The target is an EthD family reductase from Actinomycetes.

Target sequence: MSKKILTVFTEPVSPEREAEFDKWYSETHVPDVTAIPGVLSVRRFKLPDAEATGAGLADGRRYLAIYELDVDDTRKLDEEMTARITDGRFSMSDALTMDPAPVTVYWDEIPLP

Starting nanobody, numbered sequentially along its chain: QVQLVETGGGLVQAGGSLRLSCAASGNTDNIFSMGWYRQAPGKQRELVAAIQVKDKKSYADSVQGRFTISRDNAKNAVYLQMNSLTPEDTAVYFCNAIAVEPWFGFSFGAYWGQGTQVTVSS

Co-folded model of the target and the binder:
Amino acid sequence: MSKKILTVFTEPVSPEREAEFDKWYSETHVPDVTAIPGVLSVRRFKLPDAEATGAGLADGRRYLAIYELDVDDTRKLDEEMTARITDGRFSMSDALTMDPAPVTVYWDEIPLP
Amino acid sequence: QVQLVETGGGLVQAGGSLRLSCAASGNTDNIFSMGWYRQAPGKQRELVAAIQVKDKKSYADSVQGRFTISRDNAKNAVYLQMNSLTPEDTAVYFCNAIAVEPWFGFSFGAYWGQGTQVTVSS
Repeated sequence: MSKKILTVFTEPVSPEREAEFDKWYSETHVPDVTAIPGVLSVRRFKLPDAEATGAGLADGRRYLAIYELDVDDTRKLDEEMTARITDGRFSMSDALTMDPAPVTVYWDEIPLP
Repeated sequence: QVQLVETGGGLVQAGGSLRLSCAASGNTDNIFSMGWYRQAPGKQRELVAAIQVKDKKSYADSVQGRFTISRDNAKNAVYLQMNSLTPEDTAVYFCNAIAVEPWFGFSFGAYWGQGTQVTVSS
């Protein structure tokens, strides 16, 4: 059993569309991603405004989603997400900016005593 | 890699029409959104219209009802029909494409055309 998480750093396209981005993410995107087998749960976080040191980690992205995973091969999850985006099973939003683009990173758990 | 080539810009009188075209080439299989942005002098680039897979369309409020986005999947092309143009529509119009990039696992790529000038005179 391989315990992993996926972190996704994102940003809305503009301040005027931030509420639209947040609503889409929580009500549409999260259910779409969690419908994939092996995606167990998600928590969403937002950087406080004016956090300069967060810029190094987030690099202009103030939103973080953390997905808990039970998957053996993250490449299969990447392929499934790609397929669902490109065939329209995921409803993507143009309130999500690609400048900068989302950053996605997988992490293996280091068990603690 | 995706390359985008825009055509159809130019000078038009207020009330007139123009049709912009954008052709995509290269690795187009994972494109899930194409669209148009515009940038007037001294302003930030703003979304005008986008079309996603399954023909999900969106428009900026300022162009709703006047502009129509469409695509031709056989040509990997997207079009913007611009009717009832006003001087406030004067800008450089950029074609944009968004794709899922498999280079380092799961990521996104955004691609831009060179831009085409649209000028609406009164």

Every structure and every effect on binding described here comes from computation, not experiment.

## Mutant 1

Which way does predicted binding move with the binder's CDR3 swaps V100→N, G105→Y, F106→V and A110→N? It deteriorates sharply, so the starting design remains the parent.

F106 lies against the target's D78, M81, I85 and T104. Valine keeps the backbone hydrogen bond to T104 but packs only on D78. N100 adds a hydrogen bond to the target's T82, at the price of a polar group beside nonpolar I85. Y105 only grazes the target, and N110 meets target M98 as alanine does. Losing the aromatic ring is a plausible cause, though the swaps are not tested separately.

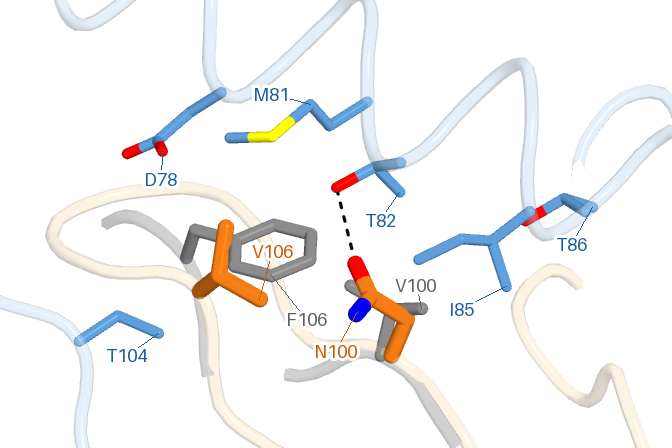
Binder swaps F106→V and V100→N near target D78, M81, T82, I85, T86 and T104, with old side chains gray, new ones orange and target residues blue. The close-ups each come from a single predicted structure, whose polar contacts are dashed; only those that persist from model to model count as bonds in the text.

## Mutant 2

How does a binder with N30→Q, Q52→N, I98→L and G105→L compare with the parent? It is predicted to bind far worse, and the parent stays.

In CDR2, Q52 packs against the target's M92 and hydrogen-bonds to its backbone. Asparagine, one carbon shorter, holds neither contact. Q30 only brushes target T86, where N30 packs, while L98 preserves the contact with target M98 and L105 gains one with D78. Lost reach at position 52 may matter most, but it cannot take the blame alone.

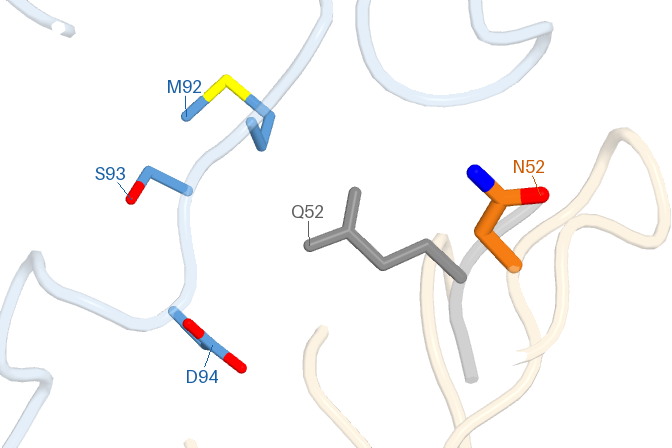
Binder Q52→N beside target M92, S93 and D94.

## Mutant 3

How does S58→D in CDR2 rate as a modification? It is most likely neutral for predicted binding, and is not kept.

The binder's S58 hydrogen-bonds to the target's D94. Aspartate trades that bond for a salt bridge with target R17, but also brings negative charge close to E20 and D94. Attraction and repulsion may roughly cancel.

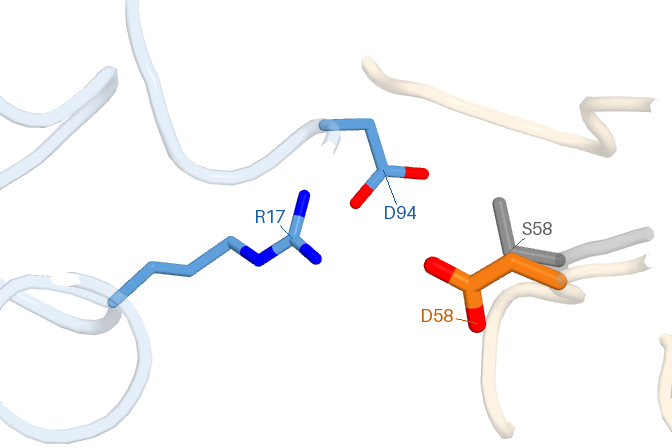
Binder S58→D with target R17 and D94.

## Mutant 4

Will S58→T let the binder engage the target more strongly? No, about as strongly in the model, so serine stays.

Threonine retains the hydroxyl and its hydrogen bond to target D94, and adds packing against the same residue. An extra methyl group apparently offers little beside a charged side chain.

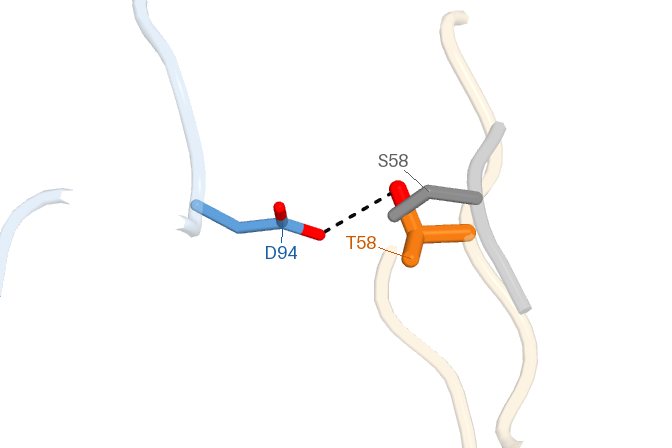
Binder S58→T next to target D94.

## Mutant 5

Is the combination of S58→H, I98→M, F106→Q and F108→D an upgrade? No, it is a large predicted downgrade, and the parent is unchanged.

The binder's H58 still hydrogen-bonds to target D94, and position 98 still meets target M98. The upheaval is at the CDR3 phenylalanines. Q106 has no stable contact, and D108 merely skims target A101, whereas F108 covers I85, M92, M98 and P102. The binder also shifts its pose. Polar and charged groups probably suit this largely hydrophobic surface poorly, although their separate costs are unknown.

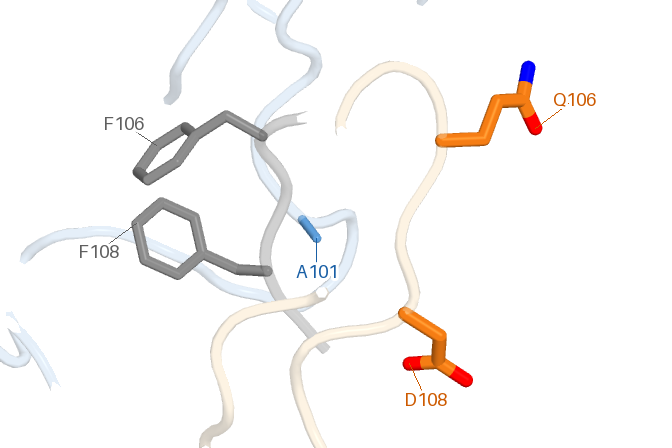
Binder F106→Q and F108→D near target A101, with the old binder laid onto the new pose.

## Mutant 6

Might the binder's P102→V swap be expected to weaken binding? No, it should bind better, and this mutant becomes the parent.

The CDR3 proline makes no lasting contact, and valine only grazes the target's T82. So light a touch hardly explains the gain. Removing proline's backbone constraint may let the loop settle more comfortably.

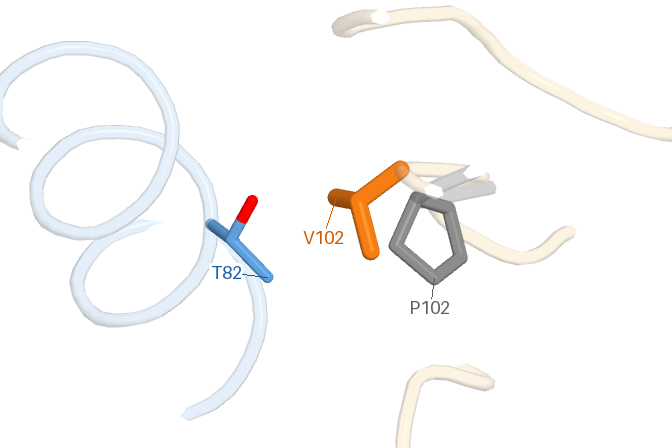
Binder P102→V near target T82.

## Mutant 7

In which direction does A99→T in CDR3 move predicted binding? It deteriorates, so alanine is retained.

Neither side chain has a steady contact with the target. Elsewhere, the binder's V102 gains packing on target D78, and the backbone of F106 gains a hydrogen bond to it. These additions suggest a small loop adjustment but do not account for the loss.

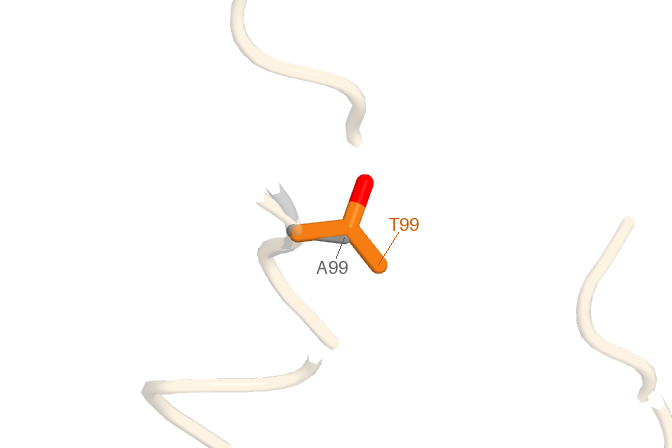
Binder A99→T, with no target residue close enough to be drawn.

## Mutant 8

After V53→P in CDR2, how does the binder compare with the parent? It is predicted to bind comparably, and the swap is not adopted.

In this parent, V53 rests on the target's T86. Proline keeps that contact and also reaches G88, just beyond the helix. Both side chains are compact and nonpolar, which may make them interchangeable here.

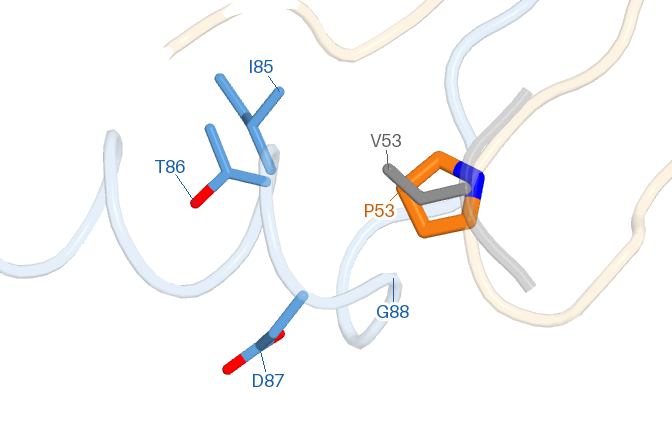
Binder V53→P beside target I85, T86, D87 and G88.

## Mutant 9

How does F32→N in CDR1 rate? It is most likely very harmful to predicted binding, and F32 stays.

The phenylalanine packs against the target's I85 and M92. With asparagine, no reliable binding pose emerges, so its contacts cannot be described. Because this is a lone swap, it is good evidence that the modelled interface depends on F32, probably as a large nonpolar cover for those side chains.

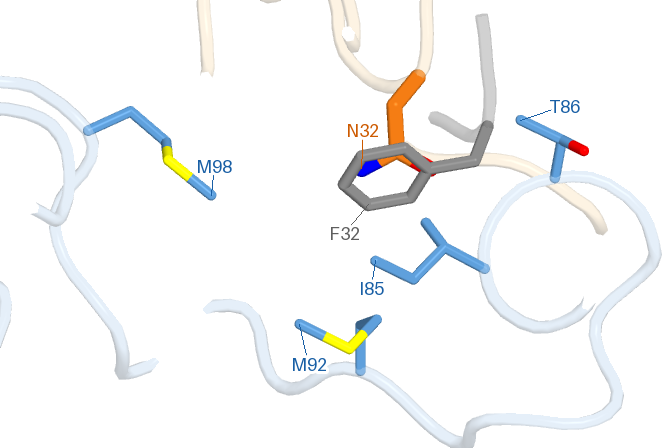
Binder F32→N with target I85, T86, M92 and M98.

## Mutant 10

Will K54→R in CDR2 strengthen the binder's hold? No, the predicted hold is about the same, and the parent stands.

Lysine packs on the target's G88. Arginine does too, and adds a hydrogen bond to the backbone of D87. A bond at the surface competes with water, which may be why it brings no clear gain.

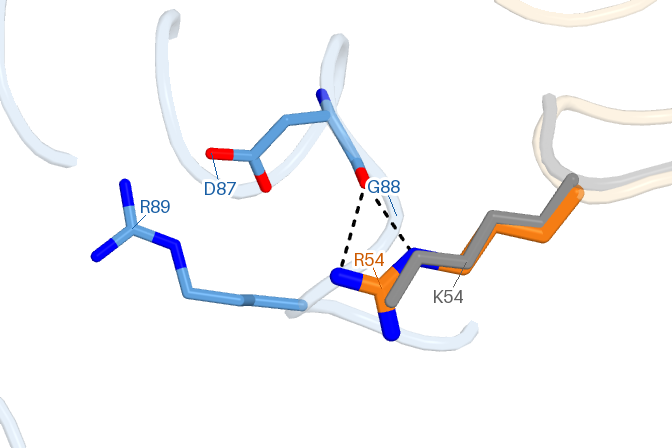
Binder K54→R near target D87, G88 and R89.

## Mutant 11

Is combining S33→M, V53→P, K54→R and K56→R an upgrade? Yes, it is a predicted upgrade, and all these swaps pass into the new parent.

In CDR1, S33 has no steady contact, whereas methionine's long, flexible side chain reaches the target's M92 and D94. In CDR2, K56 hydrogen-bonds to target S91 and the M92 backbone. Arginine instead bonds to the backbone of G88 and F90 and packs on S91. P53 moves from target T86 to D87 and G88, and R54 bonds to the D87 backbone while lying near the like charge of R89. The binder's F32 also gains target T86, while F108 loses M92.

The swaps at 53 and 54 are each neutral alone, which points toward M33, R56 or cooperation within the set.

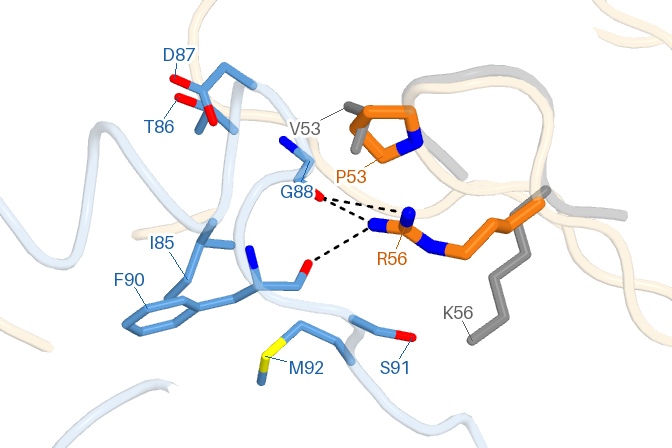
Binder V53→P and K56→R along target I85, T86, D87, G88, F90, S91 and M92.

## Mutant 12

Might N30→D, P53→D, R56→P and F108→V together be expected to bind more poorly? Yes, much poorer binding is expected, and the parent is kept.

D53 and P56 lose their hold on the target's D87–S91 stretch, and proline has no side-chain donor to replace arginine's hydrogen bonds. The binder's R54 loses D87 and G88 as well. V108 still touches target M98 and P102 but no longer reaches I85, while D30 remains peripheral. New contacts from the binder's A50, Q52 and K57 evidently fall short of compensating. Both the CDR2 rearrangement and the missing ring could contribute.

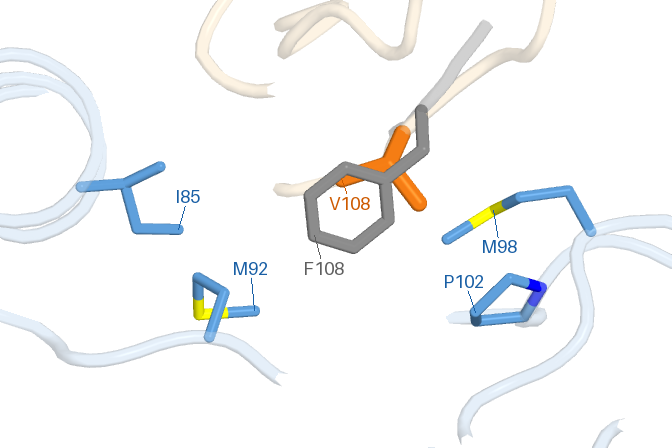
Binder F108→V with target I85, M92, M98 and P102.

## Mutant 13

Which way does A99→T move predicted binding in the current parent? It makes no clear change, and is not kept.

Again, neither residue holds a contact with the target. The binder's P53 exchanges target D87 for T86, V102 gains D78, and R56 loses its bond to the F90 backbone. The same swap is unfavorable in mutant 7, so its effect seems to depend on the surrounding sequence, in a way the contacts leave unexplained.

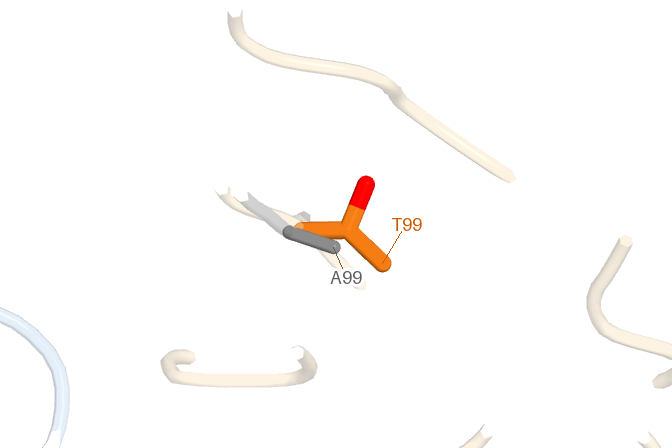
Binder A99→T in the current parent, with no target residue near enough to show.

## Mutant 14

With S107→T in CDR3, how does the binder compare with the parent? Modelled binding is comparable, so serine remains.

S107 has no stable contact, while threonine hydrogen-bonds to the backbone of the target's P102. The flanking phenylalanines also gain packing, F106 on target T82 and F108 on M92 and L96. Here, additional contacts do not translate into a predicted advantage.

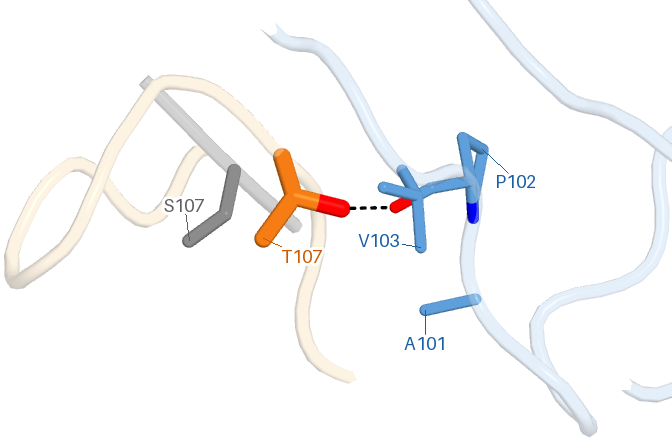
Binder S107→T beside target A101, P102 and V103.

## Mutant 15

How does I98→K in CDR3 rate? It is most likely neutral in the prediction, and isoleucine stays.

Both residues pack on the target's M98. Lysine probably uses its hydrocarbon stem for this, leaving its charge toward water. Elsewhere, the binder's F108 regains target M92, F32 loses T86, and R56 loses its bond to F90, with no clear net effect.

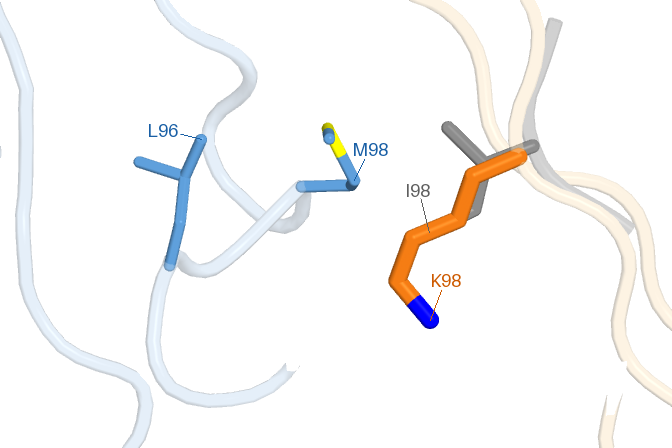
Binder I98→K near target L96 and M98.

## Mutant 16

Will P53→G make the binder engage more strongly? No, less strongly in the model, so proline is retained.

P53 packs on the target's D87 and G88, and glycine keeps neither contact. The binder's R54 also loses those residues, and F32 loses T86, despite gains by A50 on target D94 and Q52 on the F90 backbone. Since valine and proline perform alike in mutant 8, the likely need is a compact side chain that fills space and restrains CDR2.

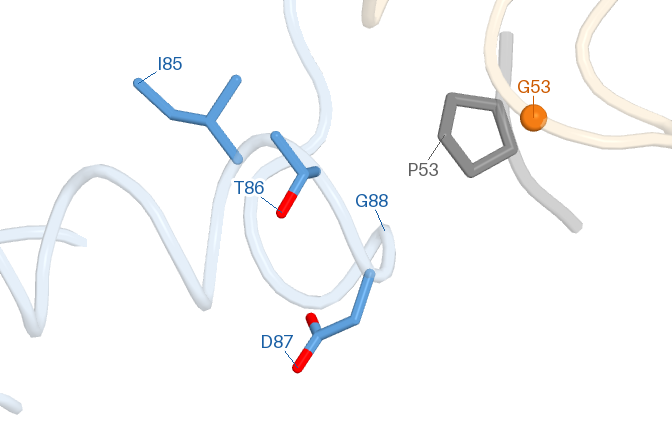
Binder P53→G beside target I85, T86, D87 and G88.

## Mutant 17

Is N30→Q in CDR1 an upgrade? No, the prediction makes it more of a sidegrade, and it is not adopted.

In this parent, asparagine only brushes the target's T82 and T86, and the longer glutamine does the same. That suggests the other swaps drive the loss in mutant 2, though the parent there is different.

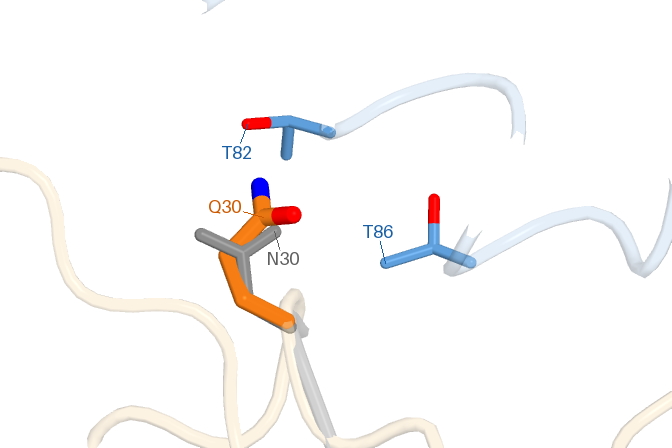
Binder N30→Q near target T82 and T86.

## Mutant 18

Might N30→G, F32→M, G105→E and F108→P be expected to weaken binding? Yes, far poorer binding is expected, and the parent stays.

The binder's M32 keeps target I85 and M92 but loses T86. P108 keeps target M98 and P102 but loses I85. The backbone of E105 hydrogen-bonds to target D78, while neighboring F106 stops packing there. G30 remains marginal, and P53 picks up target T86. Thinner aromatic packing is a reasonable explanation, but proline may also distort CDR3, and no swap is isolated.

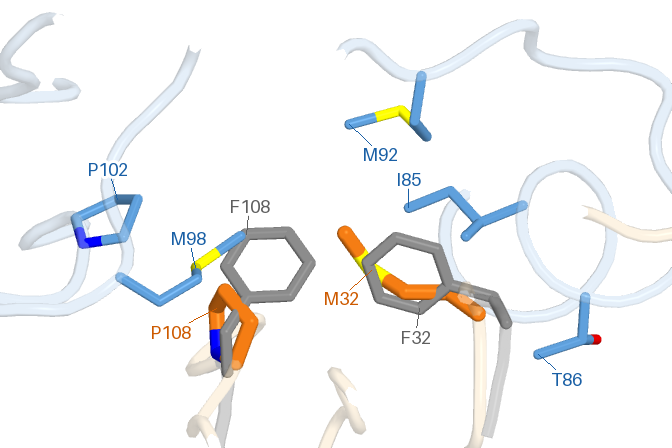
Binder F108→P and F32→M with target I85, T86, M92, M98 and P102.

## What this target wants

The best design is mutant 11, predicted with a confident interface to bind better than the start. It carries S33→M, V53→P, K54→R, K56→R and P102→V.

Final sequence: QVQLVETGGGLVQAGGSLRLSCAASGNTDNIFMMGWYRQAPGKQRELVAAIQPRDRKSYADSVQGRFTISRDNAKNAVYLQMNSLTPEDTAVYFCNAIAVEVWFGFSFGAYWGQGTQVTVSS

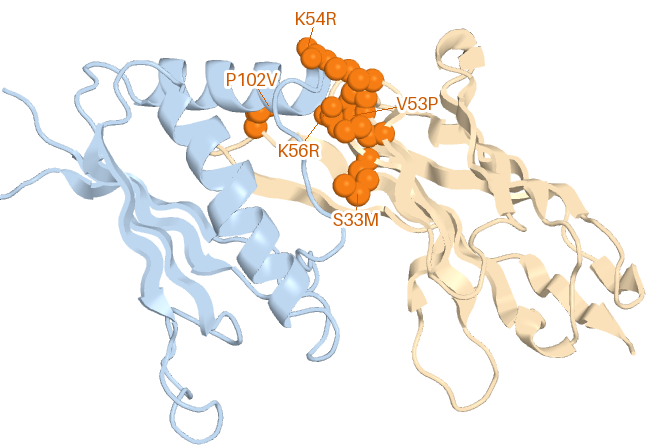
The final complex, with the target pale blue, the binder pale orange and side chains that differ from the start as orange spheres.

The predictions favor large aromatic side chains at binder positions 32, 106 and 108, meeting around the target's I85 and covering M81, M92, M98 and P102. The evidence is direct for F32, while F106 and F108 change only alongside other swaps. The binder's V100 adds nonpolar packing on the target's helix, and M33 extends the packing to M92 and D94.

Along the target's D87–M92 stretch, the favored design offers long hydrogen-bond donors to the backbone, namely Q52, R54 and R56, although lysine does as well at 54 when tested alone. Position 53 suits proline or valine, and binder position 102 does better with valine than proline. There is some freedom at 30, 58, 98 and 107, where the single swaps tried leave predicted binding about the same.

The predictions argue against shrinking the aromatic residues or making them polar, against glycine at 53 and, less directly, against shortening Q52. Threonine at 99 offers nothing, and an extra hydrogen bond or salt bridge is not by itself a reason to expect tighter binding.